# Refining a minibinder against an archaeal BRCT domain-containing protein

The starting design is a helical, 91-residue minibinder set against a BRCT domain-containing protein from an archaeon.

Target sequence: MVSVGYITIKIKNSKWYFENIRRRSILGTKKFLYVGEIQDPIKGKMEIEVMAKNTIDLKKIVKAYILRLL

Starting binder sequence: SIEEAMRYFRIAVENGSKDALREFLNILMEMDLDDMEEVAREVHRRMGISHDRFEDLLAPYADAALMGDEDGQEAAVNNFSDVLASSAASS

Binder helix 4 runs across target Asn54, Thr55 and Ile56 and reaches Gly5, Tyr6, Ile21 and Arg23. The junction of binder helices 2 and 3 meets target Lys10, Lys59, Lys60 and Lys63.

All structures and binding effects here are computed, not measured. Each trial mutates the parent sequence, meaning the best design so far.

## Helix 4 and the surface around target Thr55

Trial 1 introduces D63E/M67S, and the predicted effect is much weaker binding. Binder Asp63 hydrogen-bonds to the side chain and backbone of target Thr55. Glu63 keeps those bonds and reaches target Arg23 and Tyr34, but Ser67 gives up methionine's contact with Arg23. Binder Ala62 also leaves target Ile56, and Asp34 loses its salt bridge to target Lys63. Extra polar contacts need not mean a better interface.

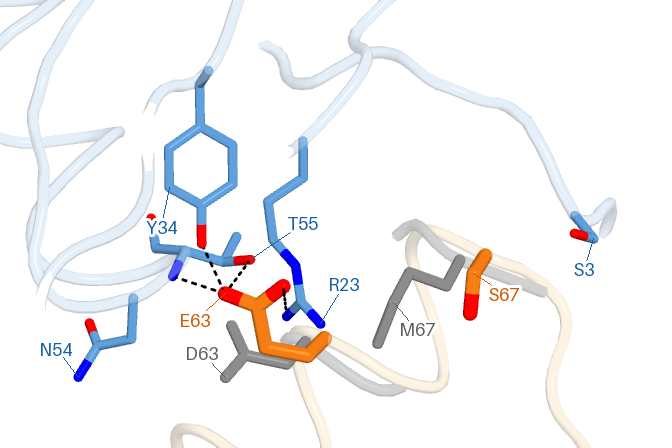
D63E/M67S near target Arg23, Tyr34 and Thr55, with old side chains gray, new ones orange and target residues blue. The close-ups each come from a single predicted structure, whose polar contacts are dashed; a bond that most other predictions lack is treated as absent in the text.

Trial 2, M29Q/A59N/A62F, produces tighter predicted binding than the parent sequence. Where binder Ala59 simply rested against target Asn54, Asn59 hydrogen-bonds to it and to the Ile56 backbone. Phe62 offers target Thr55 and Ile56 a larger nonpolar surface, and Gln29 retains a backbone bond to target Lys59. The helix 4 changes plausibly explain the gain, though neither is tested alone. All three mutations enter the parent sequence.

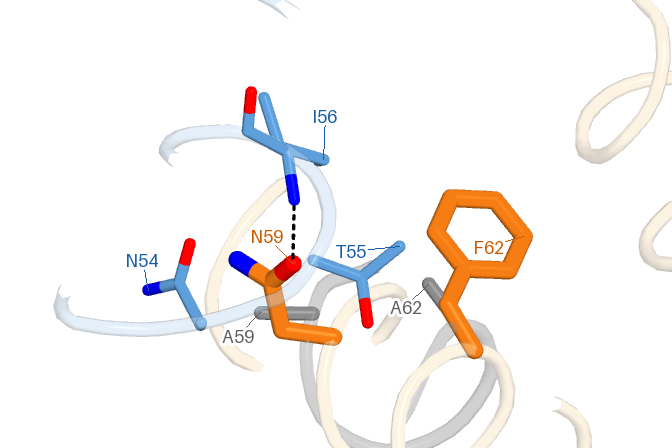
A59N/A62F beside target Asn54, Thr55 and Ile56.

Trial 3 makes L33V/N59S/G68A: predicted affinity is diminished. Val33 still meets target Lys59 and Lys60, and Ala68 loses only a glancing contact with target Val4. Ser59 stays beside target Asn54 without asparagine's hydrogen bonds, suggesting that serine is too short to supply them.

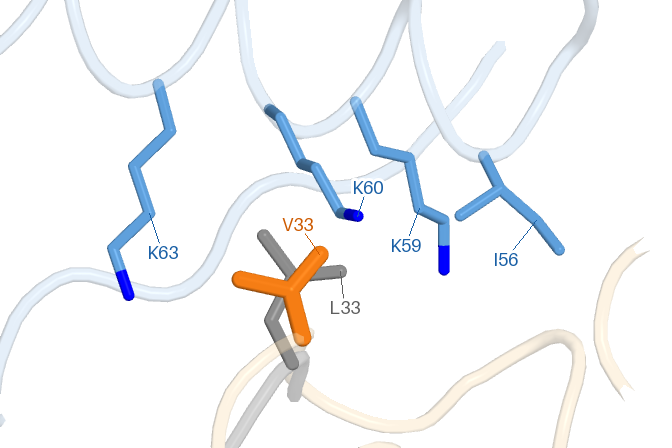
L33V with target Ile56, Lys59, Lys60 and Lys63.

In trial 4, L25V/N59V/M67E is computed to be unfavorable for binding. Val59 touches target Asn54 and Ile56, but its side chain cannot hydrogen-bond, which again points to the value of an amide. Glu67 gains a salt bridge to target Arg23, apparently too little to compensate. Binder position 25 makes no lasting contact in either form.

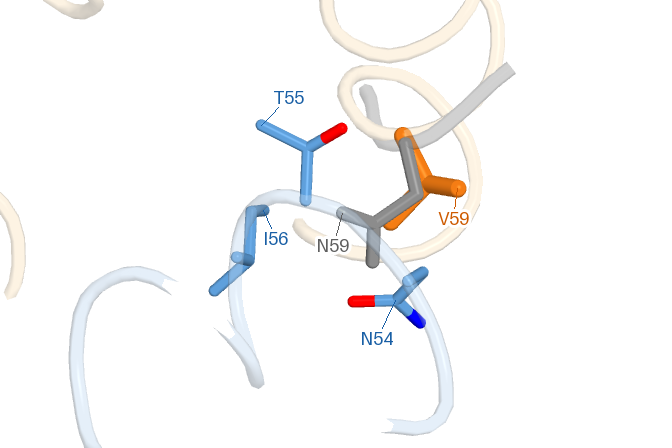
N59V next to target Asn54, Thr55 and Ile56.

With M36W/D63H/A65W in trial 5, the binder is expected to bind less avidly. Trp36 keeps the contact with target Ile56, and Trp65 settles against target Gly5 and Tyr6. His63, however, turns to target Arg23 and abandons aspartate's bonds to Thr55, a loss that may outweigh the added aromatic surface.

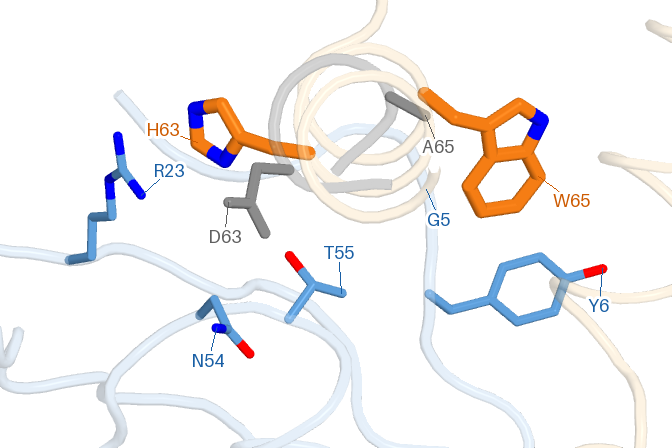
D63H/A65W among target Gly5, Tyr6, Arg23 and Thr55.

## Around target Tyr6, Ile21 and Ile56

Trial 6 introduces L58M/L66A/G68A, whose modelled effect is much weaker binding. Binder Leu66 nestles against target Gly5, Tyr6 and Ile21, whereas Ala66 offers only a backbone bond to Tyr6. Met58 merely grazes target Ile56, where leucine made steady contact, and Ala68 stays peripheral. Lost nonpolar contact at both sites is a likely cause.

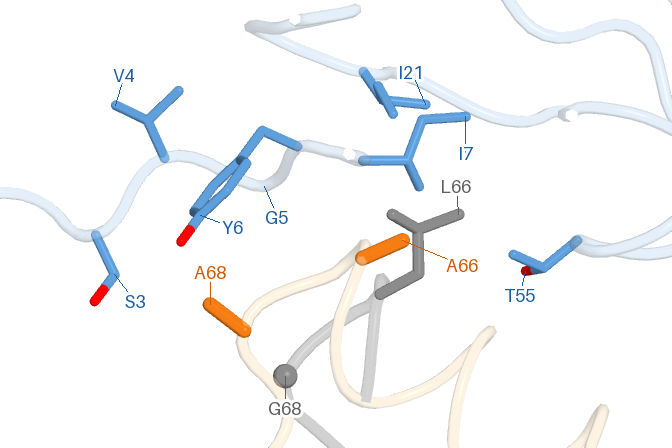
L66A/G68A near target Ser3, Gly5, Tyr6 and Ile21.

Trial 7, M36I/L66T, yields far looser predicted binding than the parent sequence. Thr66 retains target Ile21 but loses Gly5 and Tyr6, while Ile36 loses target Ile56. As in trial 6, the salt bridge from binder Glu55 to target Lys60 disappears. Both results fit a need for leucine's bulk at position 66, without isolating it.

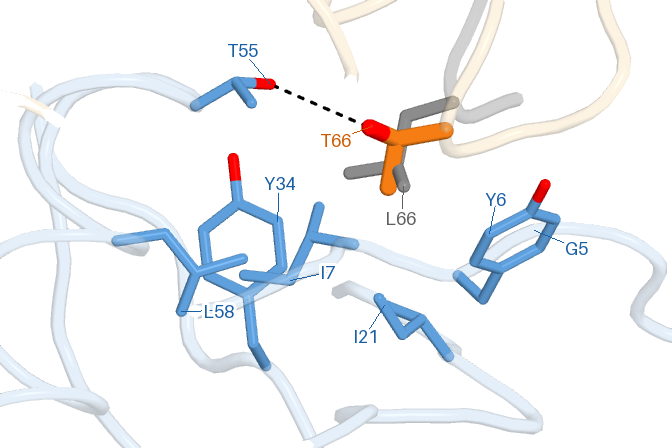
L66T with target Gly5, Tyr6 and Ile21.

Trial 8 makes L33E/E55M/D63S: computed affinity is greatly diminished. The binder can no longer be placed reliably, so its new contacts are unknown. The mutations remove a leucine lying along target Lys59 and Lys60, a salt bridge partner for Lys60, and the aspartate bonded to target Thr55. Any of these could matter.

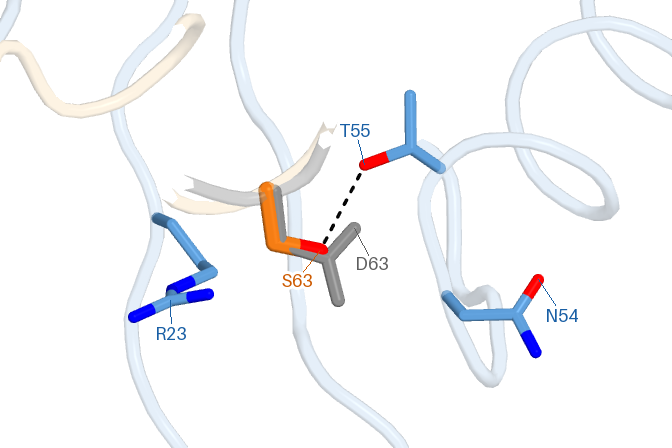
D63S near target Arg23, Asn54 and Thr55.

In trial 9, L58E/D63F/G68S is predicted to be strongly unfavorable for binding. Again no dependable arrangement emerges. In the parent geometry, Glu58 would bring a charge against nonpolar target Ile56, and the Phe63 ring could not replace aspartate's hydrogen bonds. Binder position 68 has little contact to lose.

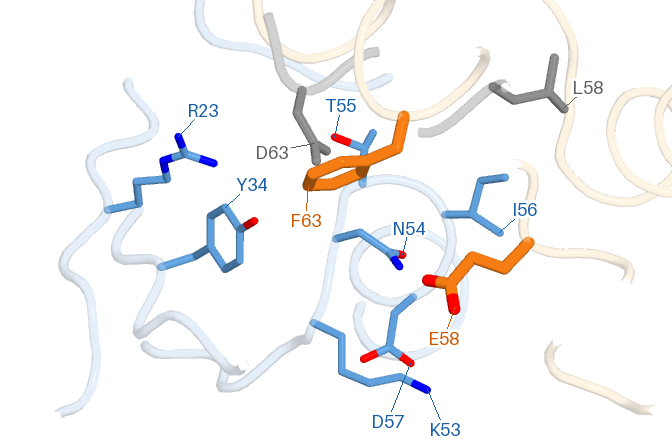
L58E/D63F laid onto the parent pose, beside target Asn54, Thr55 and Ile56.

## The target's N-terminal segment and the central patch

With Q29L/M36Q in trial 10, the binder is expected to bind more avidly. Leu29 keeps the backbone bond to target Lys59 and adds nonpolar contact with Val4, while Gln36 only brushes target Ile56 and Lys59. Elsewhere, binder Ala65 gains a backbone bond to target Val4, Met67 reaches target Ile21, and Glu70 meets target Met1. Closer engagement of the target's N-terminus may explain the gain. Both mutations join the parent sequence.

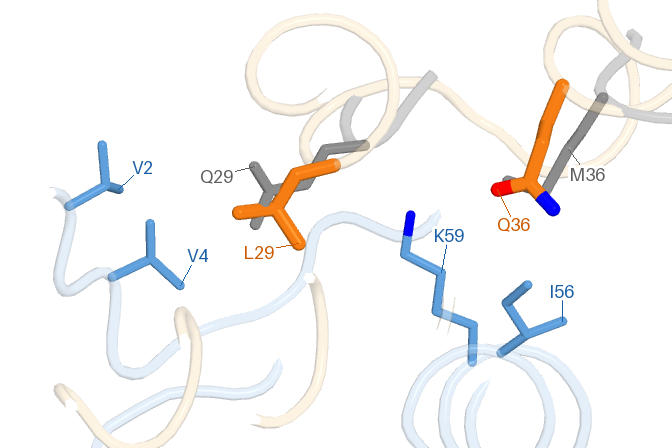
Q29L/M36Q with target Val2, Val4, Ile56 and Lys59.

Trial 11 introduces D34E/E55Y/D63R, and the computed effect is much weaker binding. No trustworthy placement is found. In the parent sequence, Asp34 only skims target Lys63 and Glu55 leans on target Ile56, while Asp63 is closely bonded to target Thr55. A long, positive Arg63 would probably disrupt those bonds and could repel target Arg23.

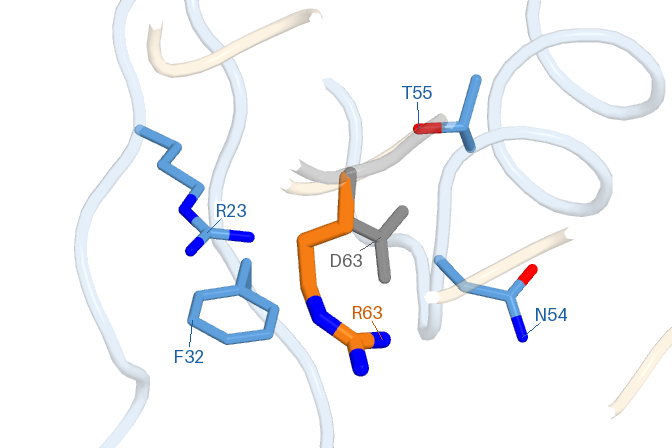
D63R laid onto the parent pose, near target Arg23, Asn54 and Thr55.

Trial 12, E30L/F62Y, gives looser modelled binding than the parent sequence. Binder Glu30 hydrogen-bonds to target Tyr6 and Thr8. Leu30 still touches Tyr6 but manages only a backbone bond to Thr8. Tyr62 preserves phenylalanine's contacts, while binder Leu66 loses a backbone bond to target Gly5. The missing hydrogen bonds may be responsible, though a cost from tyrosine's hydroxyl cannot be excluded.

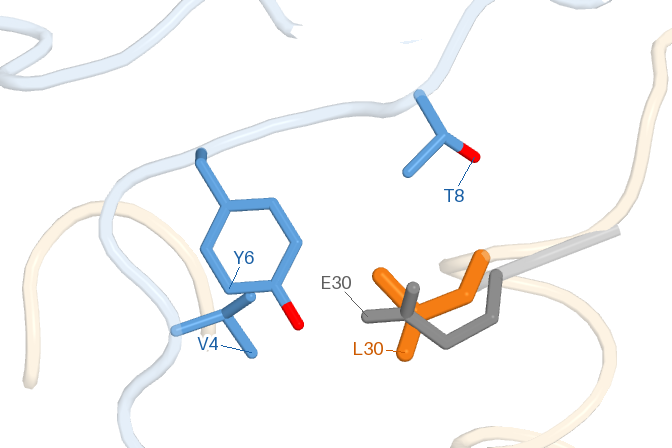
E30L beside target Val4, Tyr6 and Thr8.

Trial 13 makes F62N/Q73M: predicted affinity drops sharply. Asn62 keeps target Thr55 but loses Ile56, and Met73 gives up glutamine's contact and hydrogen bond with target Val2. Binder Asn59 also loses its bond to target Asn54. The interface appears to suffer at both its center and its edge.

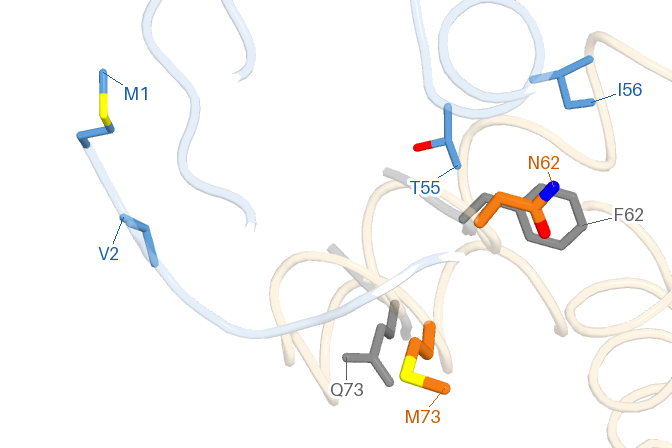
F62N/Q73M with target Met1, Val2, Thr55 and Ile56.

In trial 14, R22G/D63Q/M67V is modelled as highly unfavorable for binding. The bound arrangement is too uncertain to read. Gln63 removes the charge facing target Thr55, and Val67 shortens the side chain spanning target Ile21 and Arg23. Binder Arg22 hardly meets the target, but glycine there could destabilize helix 2.

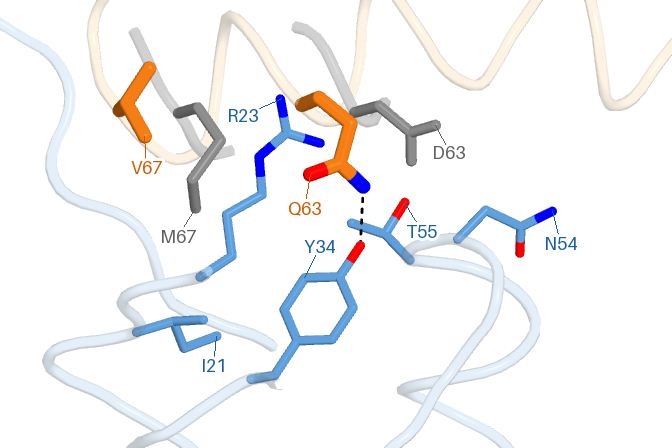
D63Q/M67V near target Ile21, Arg23 and Thr55.

With E30Y/E55Y in trial 15, the binder is expected to bind far less avidly. Tyr30 rests against target Tyr6 without glutamate's hydrogen bonds to Tyr6 and Thr8, while Tyr55 still meets target Ile56. The contacts gained with target Val4 and Met1 in trial 10 vanish. Together with trial 12, this suggests that Glu30 helps hold the target's N-terminal segment.

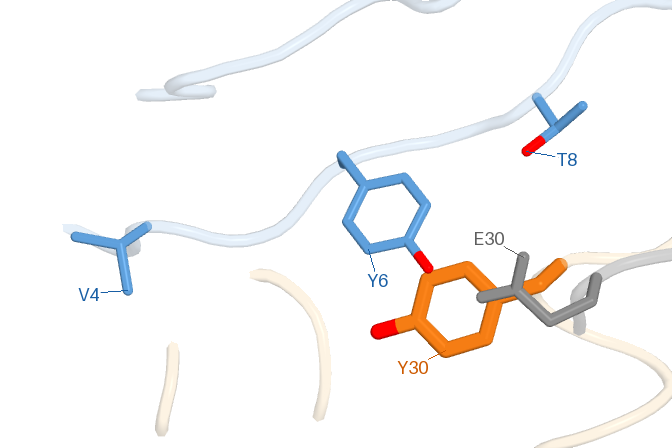
E30Y beside target Val4, Tyr6 and Thr8.

Trial 16 introduces E55R/Y61R/A65G, and the predicted effect is much weaker binding. Without a reliable pose, contacts cannot explain the result. Arg55 might repel target Lys60, and Gly65 could loosen helix 4 where it bonds to target Val4. The replaced Tyr61 has only marginal contact with target Val2.

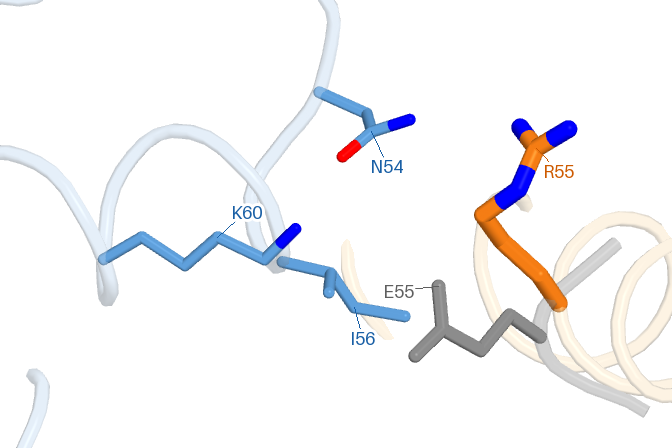
E55R near target Asn54, Ile56 and Lys60.

## The interface as a whole

The best design comes from trial 10 and carries M29L/M36Q/A59N/A62F relative to the start. Its predicted binding is far better than the starting design's, and its interface is modelled with confidence.

Final binder sequence: SIEEAMRYFRIAVENGSKDALREFLNILLEMDLDDQEEVAREVHRRMGISHDRFEDLLNPYFDAALMGDEDGQEAAVNNFSDVLASSAASS

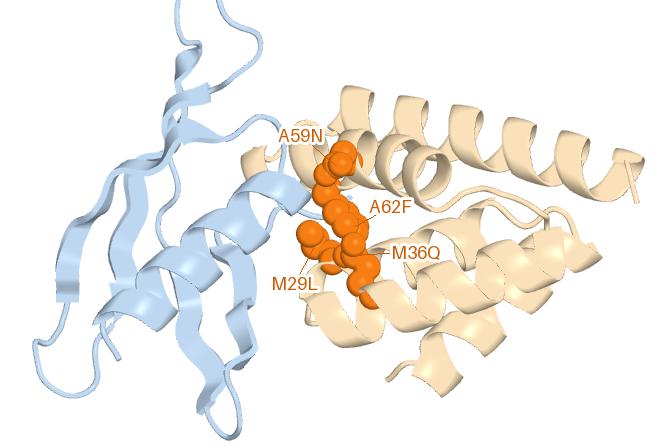
The final complex, with the target pale blue, the binder pale orange and side chains that differ from the start as orange spheres.

Because every trial combines mutations, preferences at single positions remain inferences. At target Asn54, Thr55 and Ile56, the predictions favor an amide at binder position 59, a short carboxylate at 63, and nonpolar cover from Leu58 and Phe62. Toward target Tyr6, Ile21 and Arg23, they favor sizeable hydrophobic side chains such as Leu66 and Met67. Along the target's N-terminal segment, they favor nonpolar Leu29 together with hydrogen bonds from Glu30, Gln73 and the helix 4 backbone.

The predictions disfavor shrinking binder positions 62 and 66, removing the hydrogen-bonding groups at 30 and 59, and replacing Asp63: every variant lacking that aspartate fares worse, even the one with glutamate.